Editing a nanobody against the charged helical face of archaeal uL29

The target is uL29, a protein of the large ribosomal subunit, here from Archaea. The chosen site poses a mixed chemical problem. Its helices present glutamates, lysines and an arginine close together, with only a few aliphatic side chains between them, and a short loop at the N-terminus adds a small greasy patch. A binder must therefore cover the hydrophobic spots while matching charges of both signs, since a side chain that suits one residue may repel its neighbor. The binder is a nanobody, and its residues are numbered sequentially along the chain shown. Structures and outcomes alike are computed here; nothing has been measured.

Target sequence: MAILRSDEIQGMDDSEMDERLTQLRKELMKINGVLASGGIPEDVGKAREIKRTIARIKTIKTQKTRGMGSKAQIKGKGEVSKKR

Starting nanobody: QVQLQESGGGLVQPGGSLRLSCAASGDISSLWFMGWYRQSPGKQRELVATIFDSGTAFHVYSVKGRFTISRENAKNAWYLQMNSLKPEDTGVYYCHAKRIGRGDSWGQGTQVTVSS

In the starting model, the nanobody's Trp32 and Phe33 (CDR1) meet the target's Ile3, CDR2 faces Gln23, Glu27 and Lys30, and Ile100 (CDR3) lies against Glu42, Gly45 and Lys46. Each mutant below is compared with the incumbent, the best design up to that point.

1. The first mutant carries Phe33→Glu/Thr56→Val/Phe58→Leu. It ranks far lower than the starting design, which stays the incumbent. Before the edits, Phe33 rests on the target's Ile3, Thr56 hydrogen-bonds to Glu27 and Lys30, and Phe58 covers Met12, Arg20 and Gln23. The mutant's modelled placement is too uncertain to read new contacts from. A charged Glu33 facing aliphatic Ile3 is a plausible problem, but the three edits cannot be separated here.

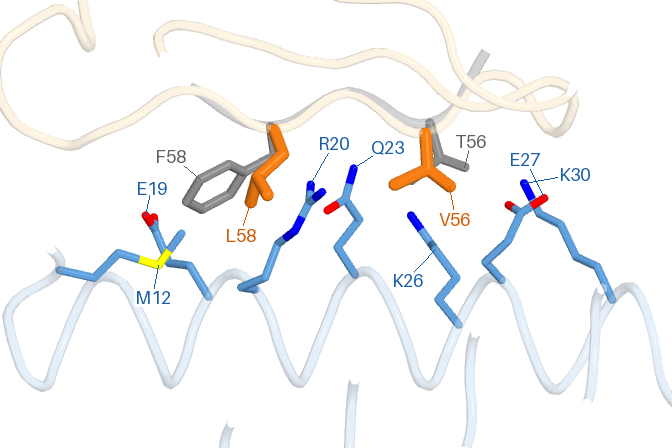
Close-up of Phe58→Leu and Thr56→Val laid onto the earlier design's pose, with the old side chains gray, the new ones orange and target residues, including Arg20, Gln23, Glu27 and Lys30, blue. Dashes in these pictures mark polar contacts in a single prediction; the description keeps to bonds found in a majority of the models.

2. Next comes Lys98→Tyr/Ile100→Tyr/Asp104→His, all in CDR3. This mutant ranks higher and becomes the incumbent. Lys98 and Asp104 had made only loose contact around the target's N-terminal loop. Now the Tyr98 side chain hydrogen-bonds to the backbone of Met1, while His104 does the same to Ala2 and also rests on Ile3. Tyr100 keeps its predecessor's contacts with Glu42, Gly45 and Lys46. Some contacts elsewhere disappear, including that of Phe52 with Ile3. The new polar, aromatic side chains probably suit the loop better as a group, though no single edit can claim the gain.

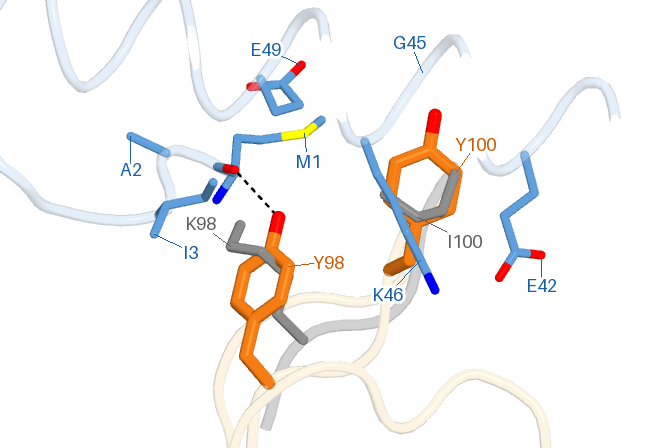
Close-up of Ile100→Tyr and Lys98→Tyr, with target residues Met1, Ala2, Ile3, Glu42, Gly45, Lys46 and Glu49.

3. Trp32→Tyr/Ser54→Gly/Tyr100→Arg is predicted to weaken binding greatly, so the incumbent stands. There, Trp32 spans the target's Ile3, Lys46, Glu49 and Ile50; Ser54 hydrogen-bonds to Glu27 through its side chain and to Lys30 through its backbone; and Tyr100 covers Glu42, Gly45 and Lys46. The mutant gives no reliable pose for comparison. One likely cost is Arg100's positive charge near Lys46, but the edits arrive together and their shares are unknown.

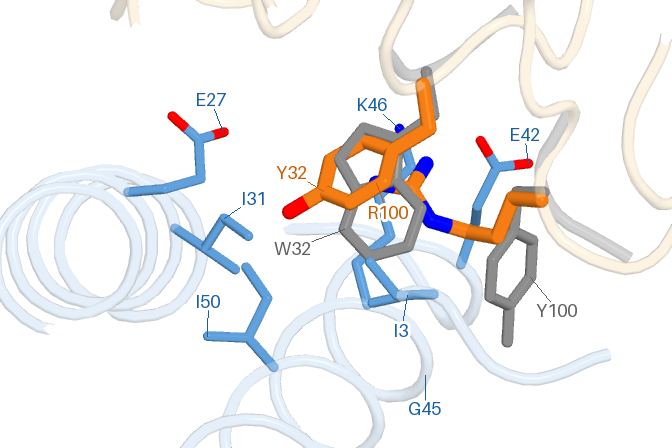
Close-up of Trp32→Tyr and Tyr100→Arg laid onto the earlier design's pose, with target residues including Ile3, Glu42, Gly45, Lys46 and Ile50.

4. His59→Ser, in CDR2, leaves the ranking about where it was, and the edit is not carried forward. His59 only skims the target's Glu19, and Ser59 has no lasting contact at all. Nearby, Tyr61 gains contact with Ser15, while Thr56 loses its backbone hydrogen bond to Gln23. The muted result is probably due to how little His59 contributed.

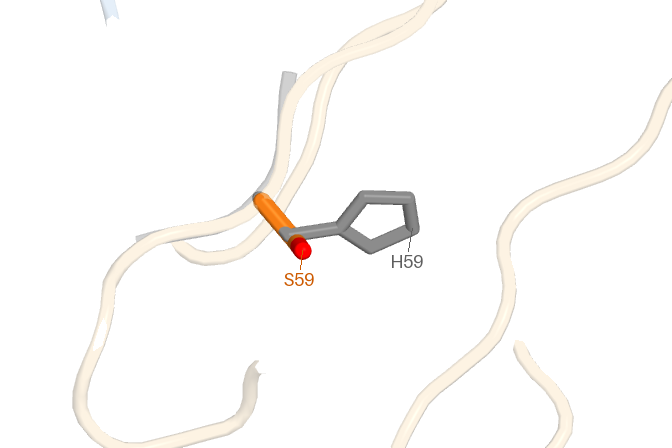
Close-up of His59→Ser, with no target residue close enough to be drawn.

5. With Thr50→Asp, the mutant ranks level with the incumbent, which is kept. Thr50 lightly touches the target's Arg20 and Gln23, whereas Asp50 forms a salt bridge with Arg20, as opposite charges allow. At the same time Tyr98 loses its hydrogen bond to the backbone of Met1. The two changes may offset each other, but the contacts do not prove it.

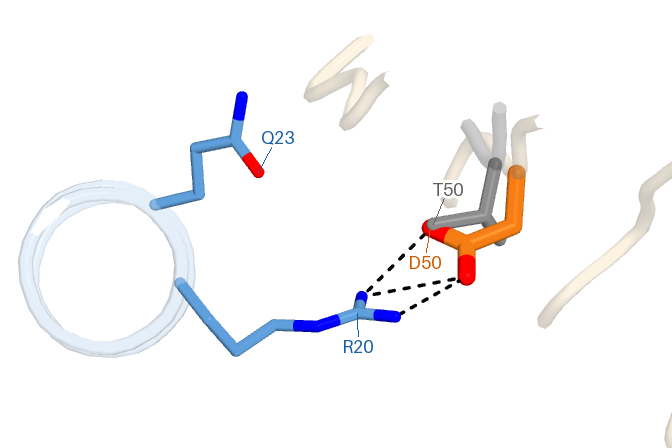
Close-up of Thr50→Asp, with target residues Arg20 and Gln23.

6. Tyr98→Leu ranks lower, and Tyr98 remains in the incumbent. The tyrosine side chain hydrogen-bonds to the backbone of the target's Met1; Leu98 instead makes nonpolar contact with Met1 and Ile3. Lys64 also loses its contact with Glu19. Leucine suits the greasy loop but lacks both the aromatic ring and the hydroxyl, and this mutant alone cannot say which absence matters.

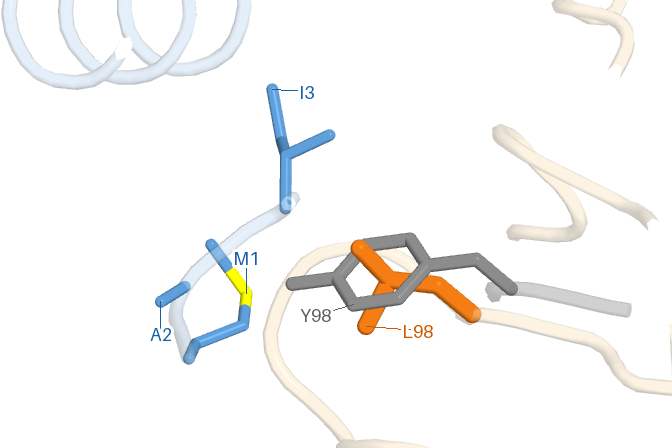
Close-up of Tyr98→Leu, with target residues Met1, Ala2 and Ile3.

7. A single CDR2 edit, Thr56→Lys, drops the design far down the ranking and is rejected. Thr56 is well used in the incumbent: its backbone hydrogen-bonds to the target's Gln23, its side chain to Glu27 and Lys30. With Lys56 the modelled complex is no longer dependable. Lysine is longer than threonine and brings a positive charge toward Lys30, a likely source of the trouble.

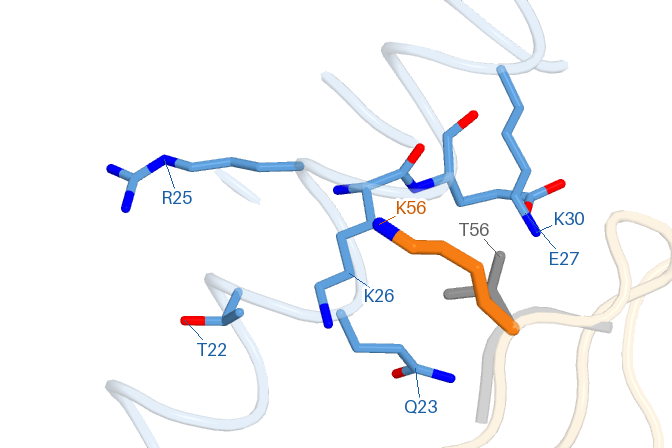
Close-up of Thr56→Lys laid onto the earlier design's pose, with target residues including Gln23, Lys26, Glu27 and Lys30.

8. Phe58→Leu, now tried alone, is predicted to strengthen binding and is carried forward. Leu58 touches the same target residues as Phe58 did: Glu19, Arg20 and Gln23. The other recorded changes are losses, with Tyr61 giving up its contacts with Glu16, and Lys64 its contact with Glu19. The contacts therefore do not explain the gain. The result does suggest that Leu58 was not what sank the first mutant.

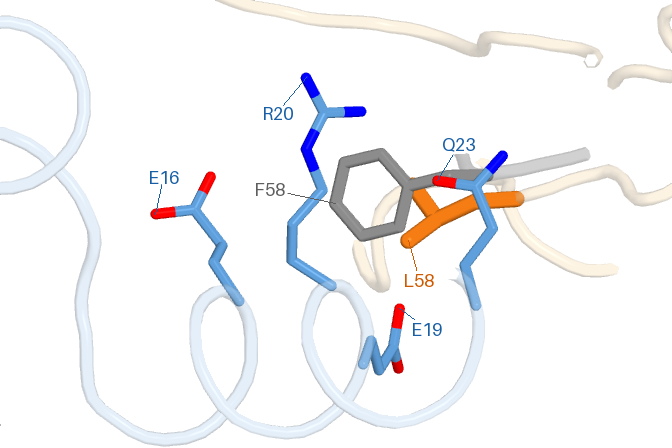
Close-up of Phe58→Leu, with target residues Glu16, Glu19, Arg20 and Gln23.

9. For Trp32→Phe the ranking falls, and the incumbent keeps its tryptophan. Trp32 reaches the target's Ile3, Lys46, Glu49 and Ile50. Phe32 holds Lys46 and Ile50 and picks up Ile31, but loses Ile3 and Glu49. Tyr98 gains contact with Met1, evidently without making up the difference. The smaller aromatic side chain probably covers too little of this patch.

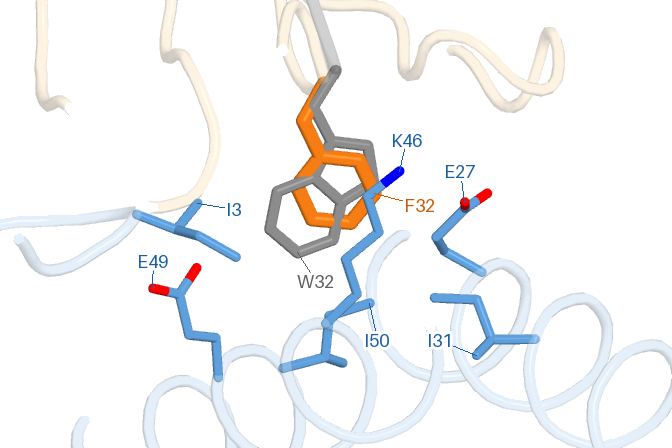
Close-up of Trp32→Phe, with target residues including Ile3, Ile31, Lys46, Glu49 and Ile50.

10. Gly55→Lys ranks far lower, so Gly55 stays. Both the glycine and the lysine only graze the target's Lys30, and the listed contacts show nothing to match so large a drop. Placing a second positive charge near Lys30 is a reasonable suspect.

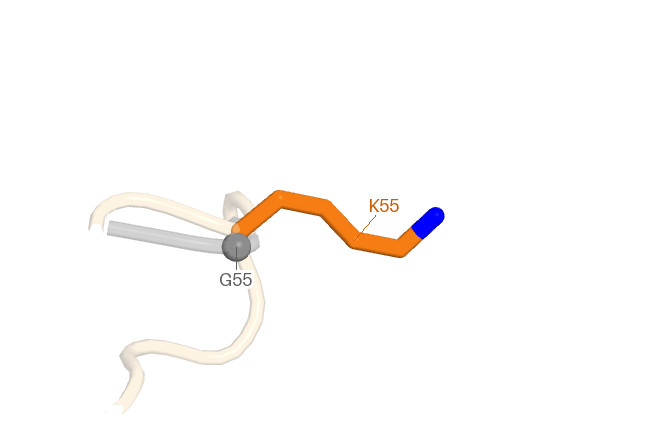
Close-up of Gly55→Lys, with no target residue close enough to be drawn.

11. Phe33→Ile in CDR1 moves the design up the ranking and gives a new incumbent. Both side chains rest on the target's Ile3. Around them, Tyr98 gains contact with Ala2 but loses its hydrogen bond to Met1, Phe52 leaves Leu24, and Ser54 loses its backbone hydrogen bond to Lys30. Nothing in this exchange clearly accounts for the improvement; it shows only that an aliphatic side chain can serve opposite Ile3.

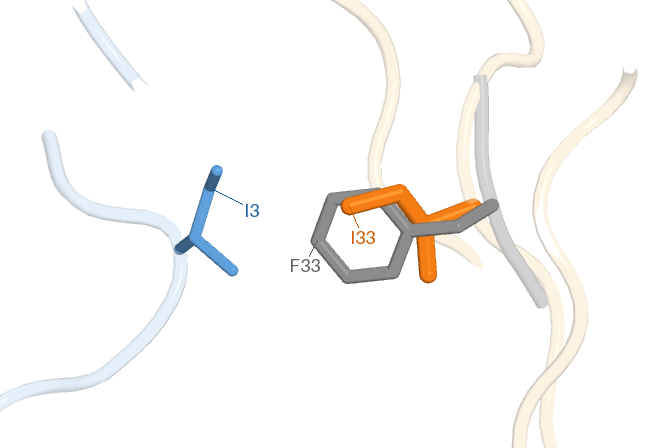
Close-up of Phe33→Ile, with target residue Ile3.

12. Arg102→Lys, in CDR3, makes no real difference to the ranking, and Arg102 is retained. Either side chain merely brushes the target's Met1, and Ser54 regains its backbone hydrogen bond to Lys30. The edit preserves the positive charge at a lightly used position, which fits the flat outcome.

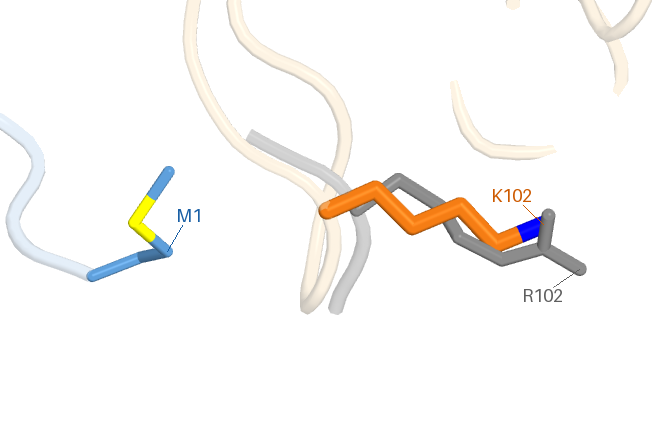
Close-up of Arg102→Lys, with target residue Met1.

13. The triple edit Trp32→Phe/Arg102→Asp/His104→Glu is predicted to weaken binding severely, and the incumbent is unchanged. Phe32 keeps the target's Lys46 and Ile50 but again loses Ile3 and Glu49. Asp102 still only brushes Met1. Glu104 gives up His104's hydrogen bond to the Ala2 backbone and its contact with Ile3, forming a salt bridge with Arg5 instead while sitting near like-charged Glu8. Trp32→Phe was harmful alone, but the fall here is larger, so the other edits probably add to it in unknown shares.

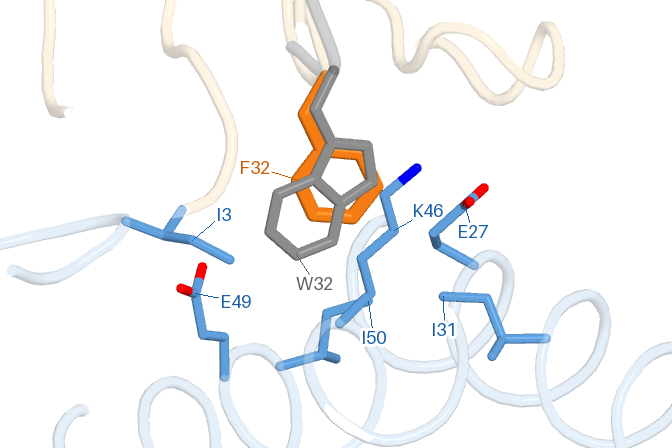
Close-up of Trp32→Phe, with target residues including Ile3, Ile31, Lys46, Glu49 and Ile50.

14. Under Tyr98→Phe the ranking hardly moves, and tyrosine is kept. In the present incumbent, Tyr98 touches the target's Ala2 and Ile3 and hydrogen-bonds to Glu49. Phe98 cannot make that bond, but it retains both loop contacts and adds Met1. Set beside the weaker Leu98, this suggests that the aromatic ring matters more here than the hydroxyl.

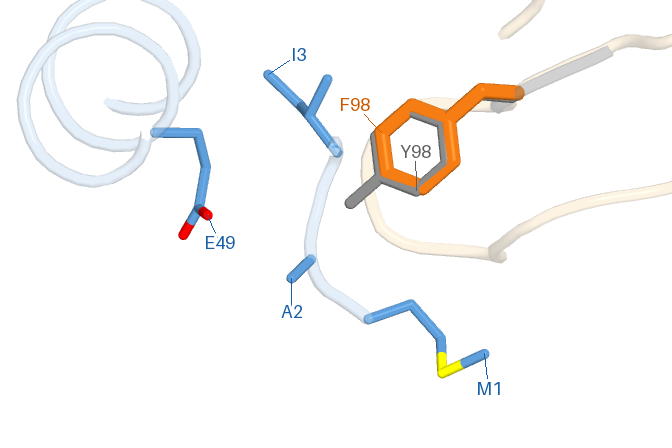
Close-up of Tyr98→Phe, with target residues Met1, Ala2, Ile3 and Glu49.

15. Ala57→Ile ranks lower and is set aside. Residue 57 only grazes the target's Gln23, before and after. Thr56 next to it loses its backbone hydrogen bond to Gln23, while Tyr37 gains a hydrogen bond to Glu8 and Ser54 a backbone one to Lys30. The added bulk of isoleucine may fit poorly here, though the contacts leave the cause open.

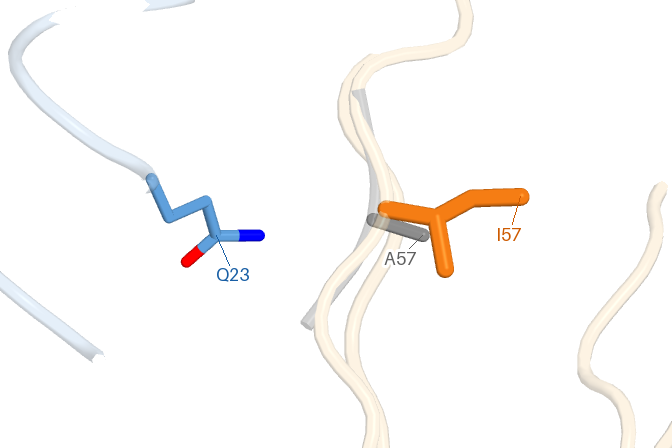
Close-up of Ala57→Ile, with target residue Gln23.

16. Leu58→Phe/Tyr98→Lys/Tyr100→Ile restores three residues of the starting design. The mutant ranks far lower, and the incumbent holds. Phe58 meets the same target residues as Leu58. Lys98 keeps Ile3 and forms a salt bridge with Glu49, but loses Ala2; Ile100 keeps Glu42 and Lys46 but loses Gly45 and Glu49. Tyr37 and Thr50 gain contacts with Glu8 and Arg20, yet these do not rescue the ranking. Losing two aromatic side chains from CDR3 is a likely contributor, though the edits are not isolated.

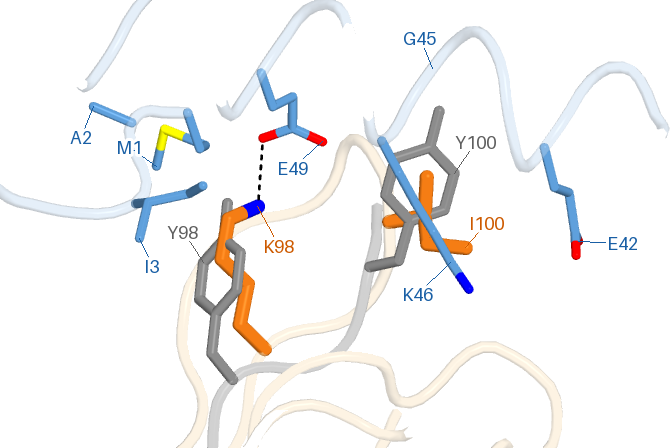
Close-up of Tyr98→Lys and Tyr100→Ile, with target residues including Ala2, Ile3, Gly45, Lys46 and Glu49.

17. Phe52→Trp/Ser54→Glu/Thr56→Gln, all in CDR2, ranks far below the incumbent and is discarded. In the incumbent, Phe52 lies on the target's Gln23, Glu27 and Ile50, Ser54 hydrogen-bonds to Glu27, and Thr56 bonds to Gln23, Glu27 and Lys30. The mutant has no trustworthy pose. Glu54 would put a negative charge near Glu27, a probable penalty, but the separate effects remain unknown.

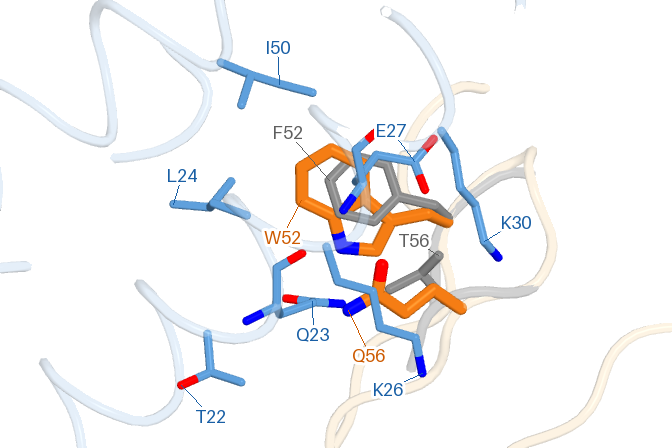
Close-up of Phe52→Trp and Thr56→Gln laid onto the earlier design's pose, with target residues including Gln23, Glu27, Lys30 and Ile50.

The best design overall is the mutant that gained Phe33→Ile. It also carries Phe58→Leu, Lys98→Tyr, Ile100→Tyr and Asp104→His, and it ranks far above the starting nanobody, with a confidently modelled interface.

Final nanobody: QVQLQESGGGLVQPGGSLRLSCAASGDISSLWIMGWYRQSPGKQRELVATIFDSGTALHVYSVKGRFTISRENAKNAWYLQMNSLKPEDTGVYYCHAYRYGRGHSWGQGTQVTVSS

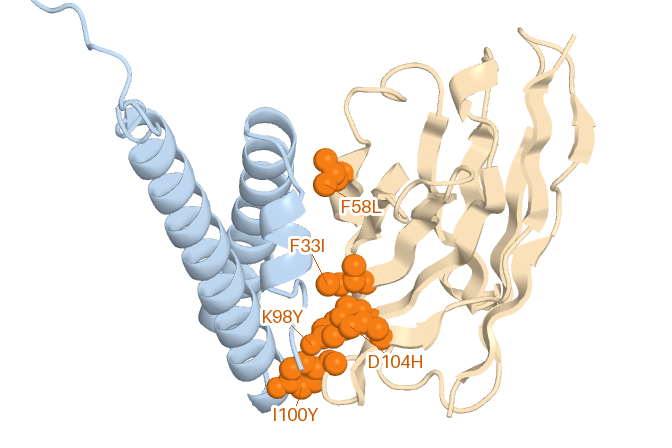
The whole final complex, with the target pale blue, the binder pale orange and the side chains that differ from the start as orange spheres.

What this target wants, as far as the predictions favor anything, is aromatic and aliphatic cover at its greasy spots and compact polar groups among its charges. In CDR1, they favor a broad tryptophan at position 32, across the target's Ile3, Lys46, Glu49 and Ile50, and an aliphatic isoleucine at 33, opposite Ile3. In CDR3, they favor an aromatic residue at 98: tyrosine and phenylalanine rank alike, and leucine falls behind. Tyr100 and His104 belong to the favored set, but their individual worth is untested, because they arrived together and were altered only in combinations.

In CDR2, Thr56 is best left as a small hydrogen-bonding residue facing Gln23, Glu27 and Lys30; lysine there is strongly disfavored. Leu58 is preferred to phenylalanine against Glu19, Arg20 and Gln23, for reasons the contacts do not reveal. Gly55 should not become lysine, and Ala57 should not become isoleucine. Phe52 and Ser54 appear useful from their contacts, but their replacements were tried only alongside other edits. The particular swaps tried at positions 50, 59 and 102 change little.

The main thing to avoid is added charge beside a like charge on the target, especially positive charge near Lys30. A new salt bridge is no guarantee either: Asp50 gains one with Arg20 without ranking higher, and those of Lys98 and Glu104 appear in mutants that rank far lower.